# Tuning a minibinder against adipolin

The target is the C1q domain of adipolin from *Xenopus tropicalis*.

Target sequence: YRRVDEGFHCRLKGQVIVDKKTLVELQNFQMPTAKGSFLRGSGLNLATGRFTASVPGIYQFSAHVHIDHSEIKSKAQLRPRDNVRVLICIESMCHRYTSLEVIAGLESNSKIFTVHVQGLLQLQVGQYTSIFVDNSAGAPITVQNGSDFMGILMGL

Starting minibinder: SAVEEAYIIFYVLYRGPDDKEAKKEIREAVEKDPEALKKVLKKFLEKIEEDEDYEKHSKKLMKLLEKFSEEEWERFFKAIRIYVEEEEED

The two are predicted to dock like this:
């Protein structure tokens, strides 16, 4: 096998509002001019936020998703089981074996926090991955500008 | 695609209310056949439409399902079956 150098690190261009009881795919990423960001290969579509695999293999993905939940103002809007889930899903299939998932509780004392999702997914040629944010609370939350998405081909 | 959109909505409707009896009925239907799932899913969507938090989601999913071809329904059934079976393991 020949190792293919595919990888990316991009950042969310603006804020994304995730309404109550809603699952949203993050879109509209950008390449910051900062030295640490990069795009190798042609797999990442910045507008859609989707990375499409050009070779089959095991890929590592990571995301830092910054959440502002300041709009949750009452106990009725936030029940004990309410949370934010951040997922990296294959083909929008956000179940256990086609996604990476982190579940974060929503606490009244912390208005802004970061969810870090990292893991490995096996992809076939043409499959894509993207980030989803699932807000189970009774009020909107906001994904902050500067949240990021990273990926690299680990091996075949 | 309409199937991906339907799956995303189903994901929310299945996980959010966390109705144990509805989940059991859906799980049994996916183990049986697609026609059983259609019947149980219609019942589920009609019930959950009464919940203010999910009314719009339920109506949107029902509208998508009404337009499904046989091929789209088969793709949707396969996706739902995988999701439901994985949730049971939790």
């Amino acid at each position: 096998y020949r190792r293919v150098d595919e990888g990316f690190h991009c950042r969310l261009k603006g804020q994304v509002i995730v309404d109550k009881k809603t699952l949203v795919e993050l879109q509209n990423f950008q390449m910051p001019t900062a030295k640490g960001s990069f795009l190798r290969g042609s797999g990442l579509n910045l507008a859609t936020g989707r990375f499409t695999a050009s070779v089959p293999g095991i890929y590592q993905f990571s995301a830092h998703v910054h959440i502002d939940h300041s709009e949750i103002k009452s106990k009725a809007q936030l029940r004990p089981r309410d949370n934010v889930r951040v997922l990296i899903c294959i083909e929008s299939m956000c179940h256990r074996y086609t996604s990476l998932e982190v579940i974060a509780g929503l606490e009244s004392n912390s208005k802004i926090f970061t969810v870090h999702v990292q893991g490995l997914l096996q992809l076939q040629v043409g499959q894509y991955t993207s980030i989803f944010v699932d807000n189970s609370a009774g009020a909107p939350i906001t994904v902050q500008n500067g949240s990021d998405f990273m990926g690299i081909l680990m091996g075949l | 695609s309409a199937v991906e959109e339907a799956y995303i909505i189903f994901y929310v409707l299945y996980r959010g209310p966390d109705d144990k009896e509805a989940k059991k009925e859906i799980r049994e239907a996916v183990e049986k056949d697609p026609e059983a799932l259609k019947k149980v899913l219609k019942k589920f969507l009609e019930k959950i439409e009464e919940d203010e938090d999910y009314e719009k989601h339920s109506k949107k999913l029902m509208k998508l399902l009404e337009k499904f071809s046989e091929e789209e329904w088969e793709r949707f059934f396969k996706a739902i079956r995988i999701y439901v079976e994985e949730e049971e393991e939790d």

All structures and binding outcomes here are computed predictions, not measurements.

## Y7H

Replacing Tyr7 in the binder's helix 1 with histidine gives a mutant that ranks lower than the starting design. The tyrosine rests against the target's Ser92 and Met93, and a smaller, more polar ring may suit that patch less well. The mutant's pose is too uncertain to confirm this, and the starting design remains the incumbent.

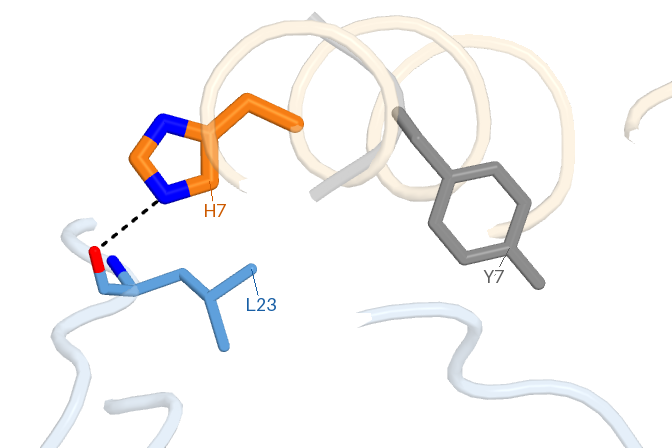
Y7H near target Leu23, with the old binder laid onto the new pose, the old side chain gray, the new one orange and the target blue. Only one of the repeated predictions is pictured each time, with dashes for its possible hydrogen bonds; the text follows the consensus of the predictions, so the two can differ.

## Y11K

Lysine in place of Tyr11, one turn along helix 1, underperforms in silico and is dropped. The tyrosine lies against target Leu23 and Cys94, while the mutant cannot be placed reliably. Putting a positive charge near the target's Arg85 is one possible cause.

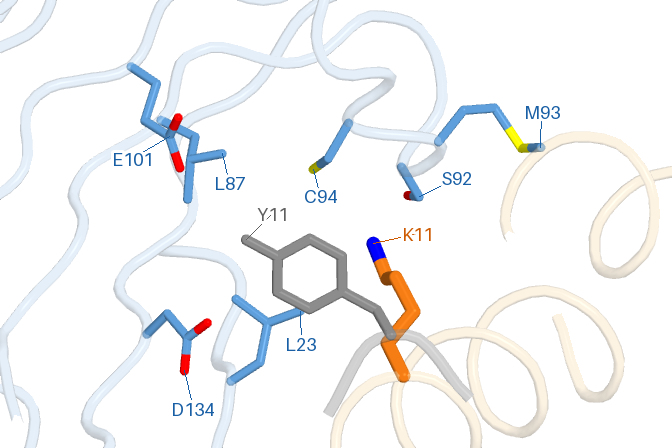
Y11K with target residues including Leu23, Cys94 and Asp134.

## E4D

Shortening Glu4 in helix 1 to aspartate leaves the ranking about level, so the incumbent stays. Glutamate hydrogen-bonds to target Tyr128 but sits near the like-charged Glu91, whereas aspartate makes no lasting contact. Losing both an attraction and a repulsion may even out, although salt bridges also shift elsewhere.

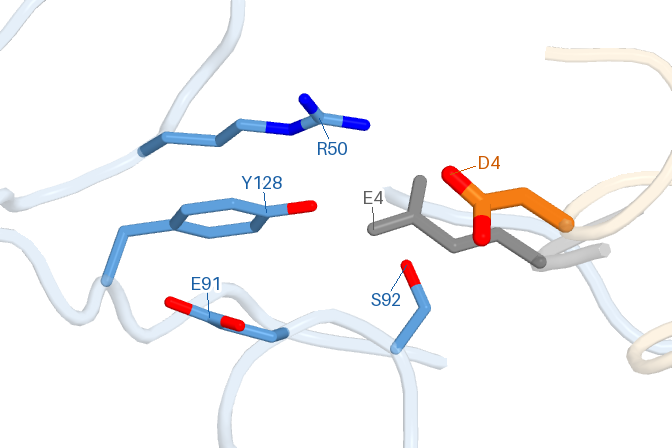
E4D with target Arg50, Glu91, Ser92 and Tyr128.

## A79M

The predicted effect of swapping Ala79 in helix 5 for methionine is neutral, and alanine is retained. It already sits against the target's Met93, which the longer side chain only grazes. The extra hydrophobic bulk seems to find no additional surface to cover.

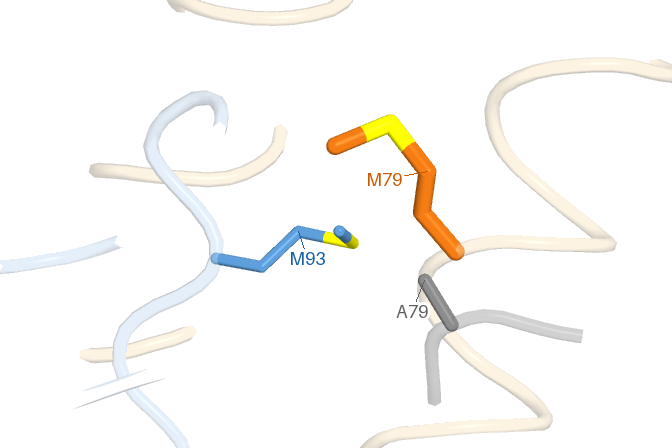
A79M beside target Met93.

## D90E

Exchanging the binder's last residue, Asp90, for glutamate makes little difference to the ranking. Either acid forms a salt bridge with target Arg96. Glutamate also leans against that arginine, but the shared charge may be what counts, and the incumbent is unchanged.

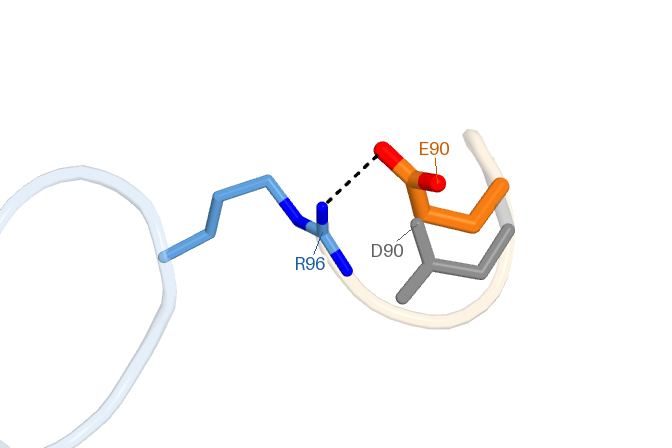
D90E beside target Arg96.

## I8F

Phenylalanine in place of Ile8, in helix 1, is predicted to destabilize the complex severely. Isoleucine nestles against the target's Leu23 and Phe132, and the mutant has no dependable pose. Both side chains are hydrophobic, so the likely problem is the size and shape of the rigid ring. Ile8 stays.

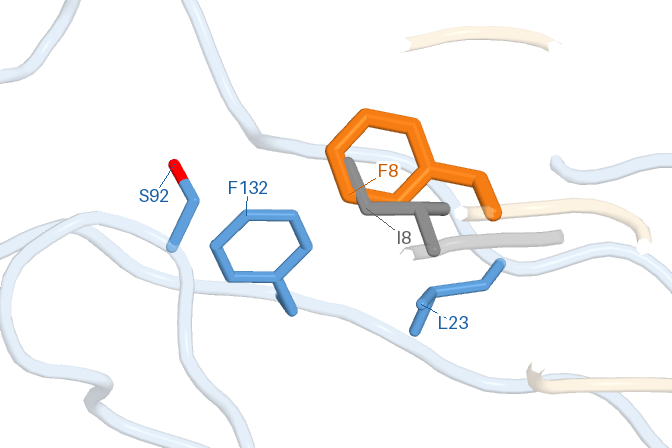
I8F with target Leu23, Ser92 and Phe132.

## Y11N

With asparagine replacing Tyr11, the mutant ranks alongside the incumbent and is not carried forward. The small amide still touches target Leu23 and adds hydrogen bonds to Arg85 and the backbone of Cys94. These gains may be offset by the missing ring and by losses elsewhere, including the contacts between binder Glu86 and target His95.

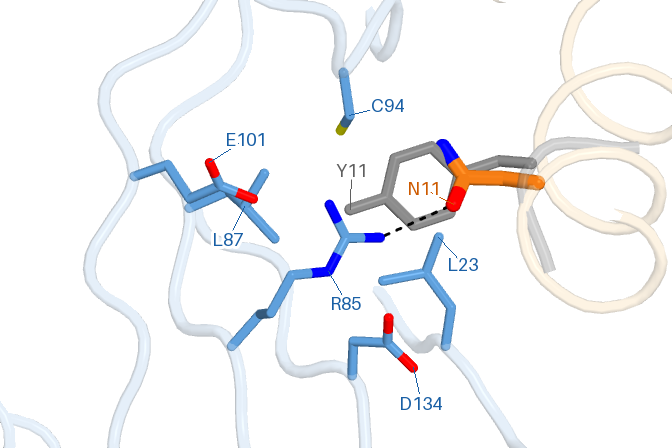
Y11N with target residues including Leu23, Arg85 and Cys94.

## E86L

Changing Glu86 in helix 5 to leucine yields a mutant that slightly outperforms the incumbent in silico and takes its place. Glutamate lies along a target loop, hydrogen-bonding to His95 and the backbone of Arg96 and Tyr97. Leucine simply rests against His95 and Tyr97. A nonpolar side chain may suit these rings a little better because it avoids the cost of stripping water from a charge.

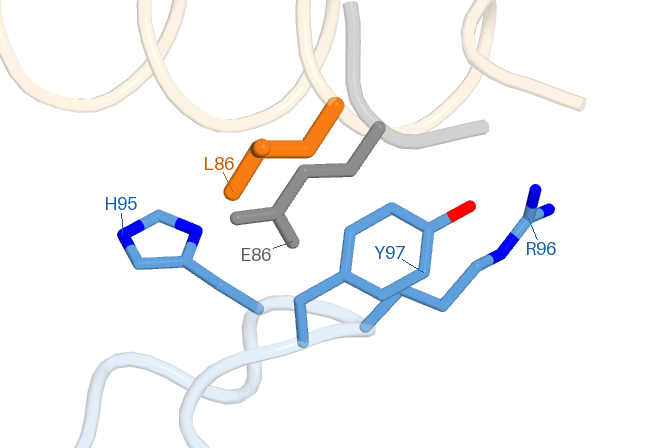
E86L with target His95, Arg96 and Tyr97.

## D53W

Tryptophan at the binder's loop residue Asp53 is expected to reduce affinity relative to the E86L incumbent, and is discarded. Aspartate forms a salt bridge with target Lys20 and touches Lys21. Tryptophan spreads over Asp19, Lys20 and Lys21 and bonds to the Lys20 backbone, but gives up the charge pair. Binder Ile8 also loses target Leu23, and binder His57 loses its bond to the Lys21 backbone, so the broader contact may come at the expense of better ones.

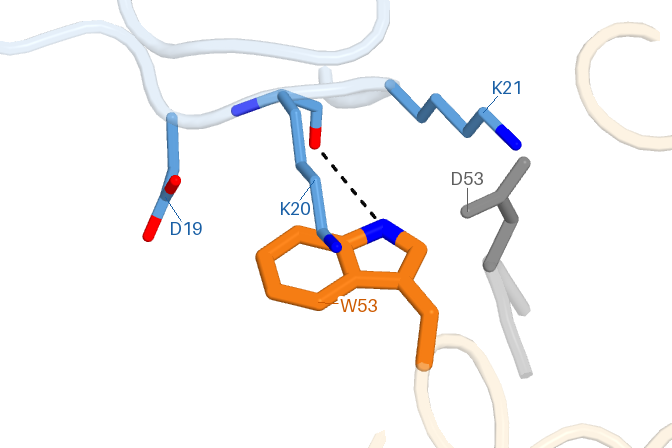
D53W with target Asp19, Lys20 and Lys21.

## H57E

Turning His57 in helix 4 into glutamate has a negative predicted effect, so histidine remains. In the incumbent it hydrogen-bonds to the target's Lys21 backbone and to Thr22, against which it also sits. Glutamate might look attractive near two lysines, but it may not reproduce the ring's fit. Its own contacts cannot be assigned with confidence.

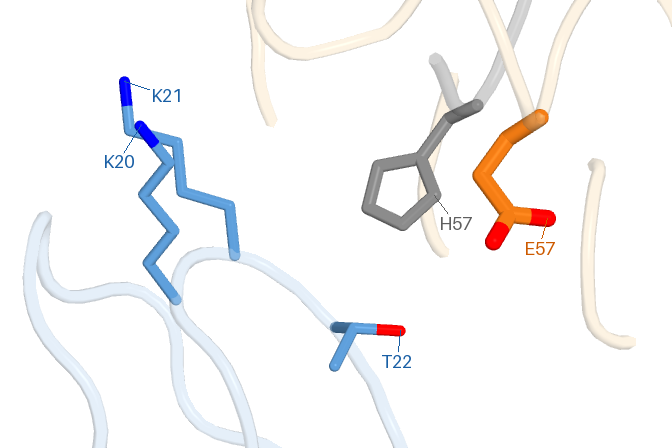
H57E with target Lys20, Lys21 and Thr22.

## Y11Q

The mutant carrying glutamine instead of Tyr11 ranks far higher and becomes the incumbent, with E86L still in place. Tyrosine's packing against target Leu23 and Cys94 gives way to hydrogen bonds with the backbone of Ser92 and Cys94. Glutamine is neutral, unlike lysine, and one carbon longer than asparagine, which plausibly lets it reach both sites.

Helix 5 contacts change too, and may contribute: binder Ile82 switches from target His95 to Met93, while binder Glu87 picks up His95.

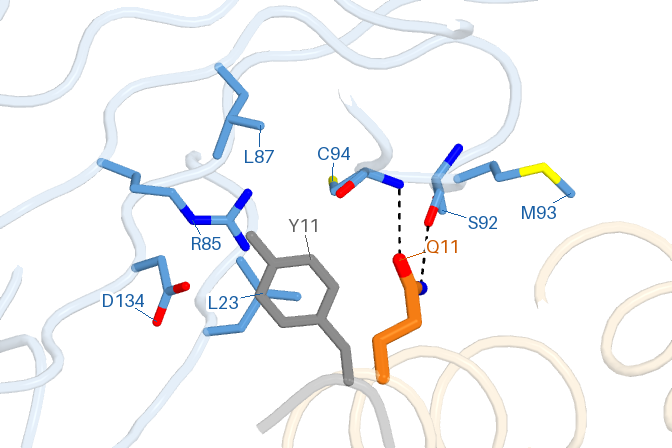
Y11Q with target residues including Leu23, Ser92 and Cys94.

## E87M

Methionine in place of Glu87, in helix 5, is expected to leave affinity much the same and is not adopted. It keeps the contact with target His95 but loses glutamate's hydrogen bond, suggesting that this bond is dispensable.

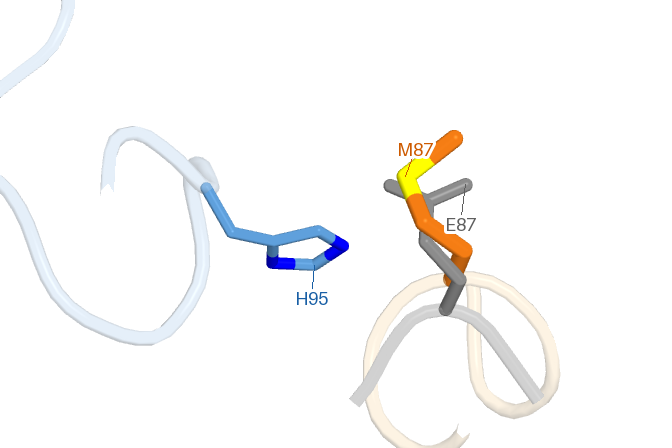
E87M beside target His95.

## I9T

The ranking hardly moves when threonine replaces Ile9 in helix 1, and the incumbent holds. Neither side chain touches the target consistently, which probably explains the tolerance for a smaller, more polar residue.

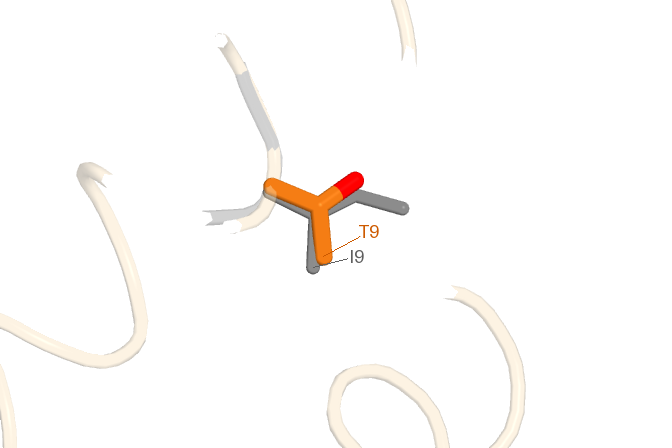
I9T, with no target residue close enough to draw.

## E89F

Substituting phenylalanine for Glu89, late in helix 5, has no clear predicted effect, so glutamate stays. The original residue only brushes target Tyr97. The mutant hydrogen-bonds to Tyr97 through its own backbone, an interaction that needs no aromatic ring.

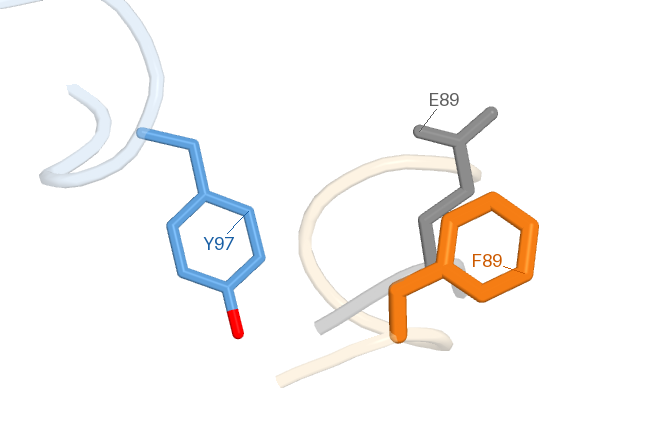
E89F beside target Tyr97.

## Y7F

Trimming the binder's Tyr7 to phenylalanine is expected to enhance affinity slightly, making this mutant the incumbent. Both rings lie against target Ser92 and Met93, so the contacts do not explain the gain. Together with the histidine result, it suggests that this patch prefers a less polar ring.

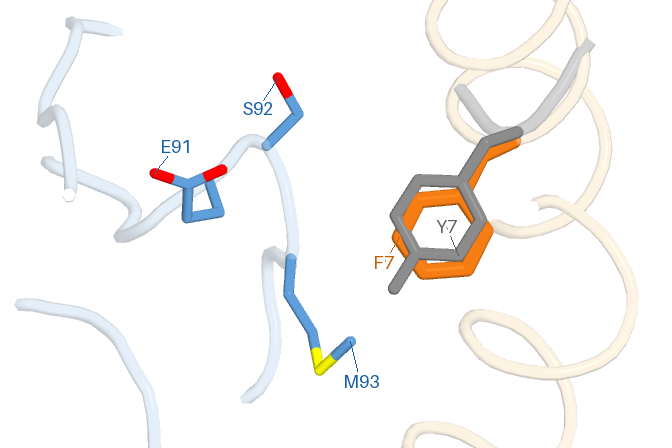
Y7F with target Glu91, Ser92 and Met93.

## Y7F, Y11Q and E86L together

The best design overall carries these three replacements. It ranks far higher than the starting design, and its interface is predicted with confidence.

Final sequence: SAVEEAFIIFQVLYRGPDDKEAKKEIREAVEKDPEALKKVLKKFLEKIEEDEDYEKHSKKLMKLLEKFSEEEWERFFKAIRIYVELEEED

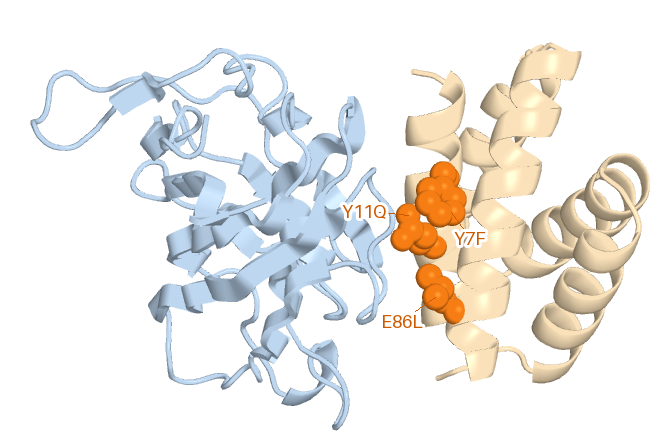
The final complex, with the target pale blue, the binder pale orange and the Y7F, Y11Q and E86L side chains as orange spheres.

## What this target wants from a binder

The predictions favor a binder that holds the target's Ser92 to Tyr97 loop with two helices. On binder helix 1, they favor a nonpolar ring at position 7 and a neutral amide at position 11 long enough to bond to the loop's backbone, the source of the largest gain. Binder Ile8 and Val12 supply compact hydrophobic contacts with target Leu23.

On binder helix 5, leucine is modestly preferred at position 86, against target His95 and Tyr97, and either acid at the terminal position 90 can pair with target Arg96. Along the target's Lys20 to Thr22 stretch, the predictions favor keeping binder Asp53 and His57.

The replacements to avoid are phenylalanine at binder position 8 above all, along with histidine at 7, lysine at 11, tryptophan at 53 and glutamate at 57. Adding hydrophobic side chains at 79, 87 or 89 brings no predicted benefit, so matching local shape and hydrogen-bond geometry appears to matter more than adding bulk.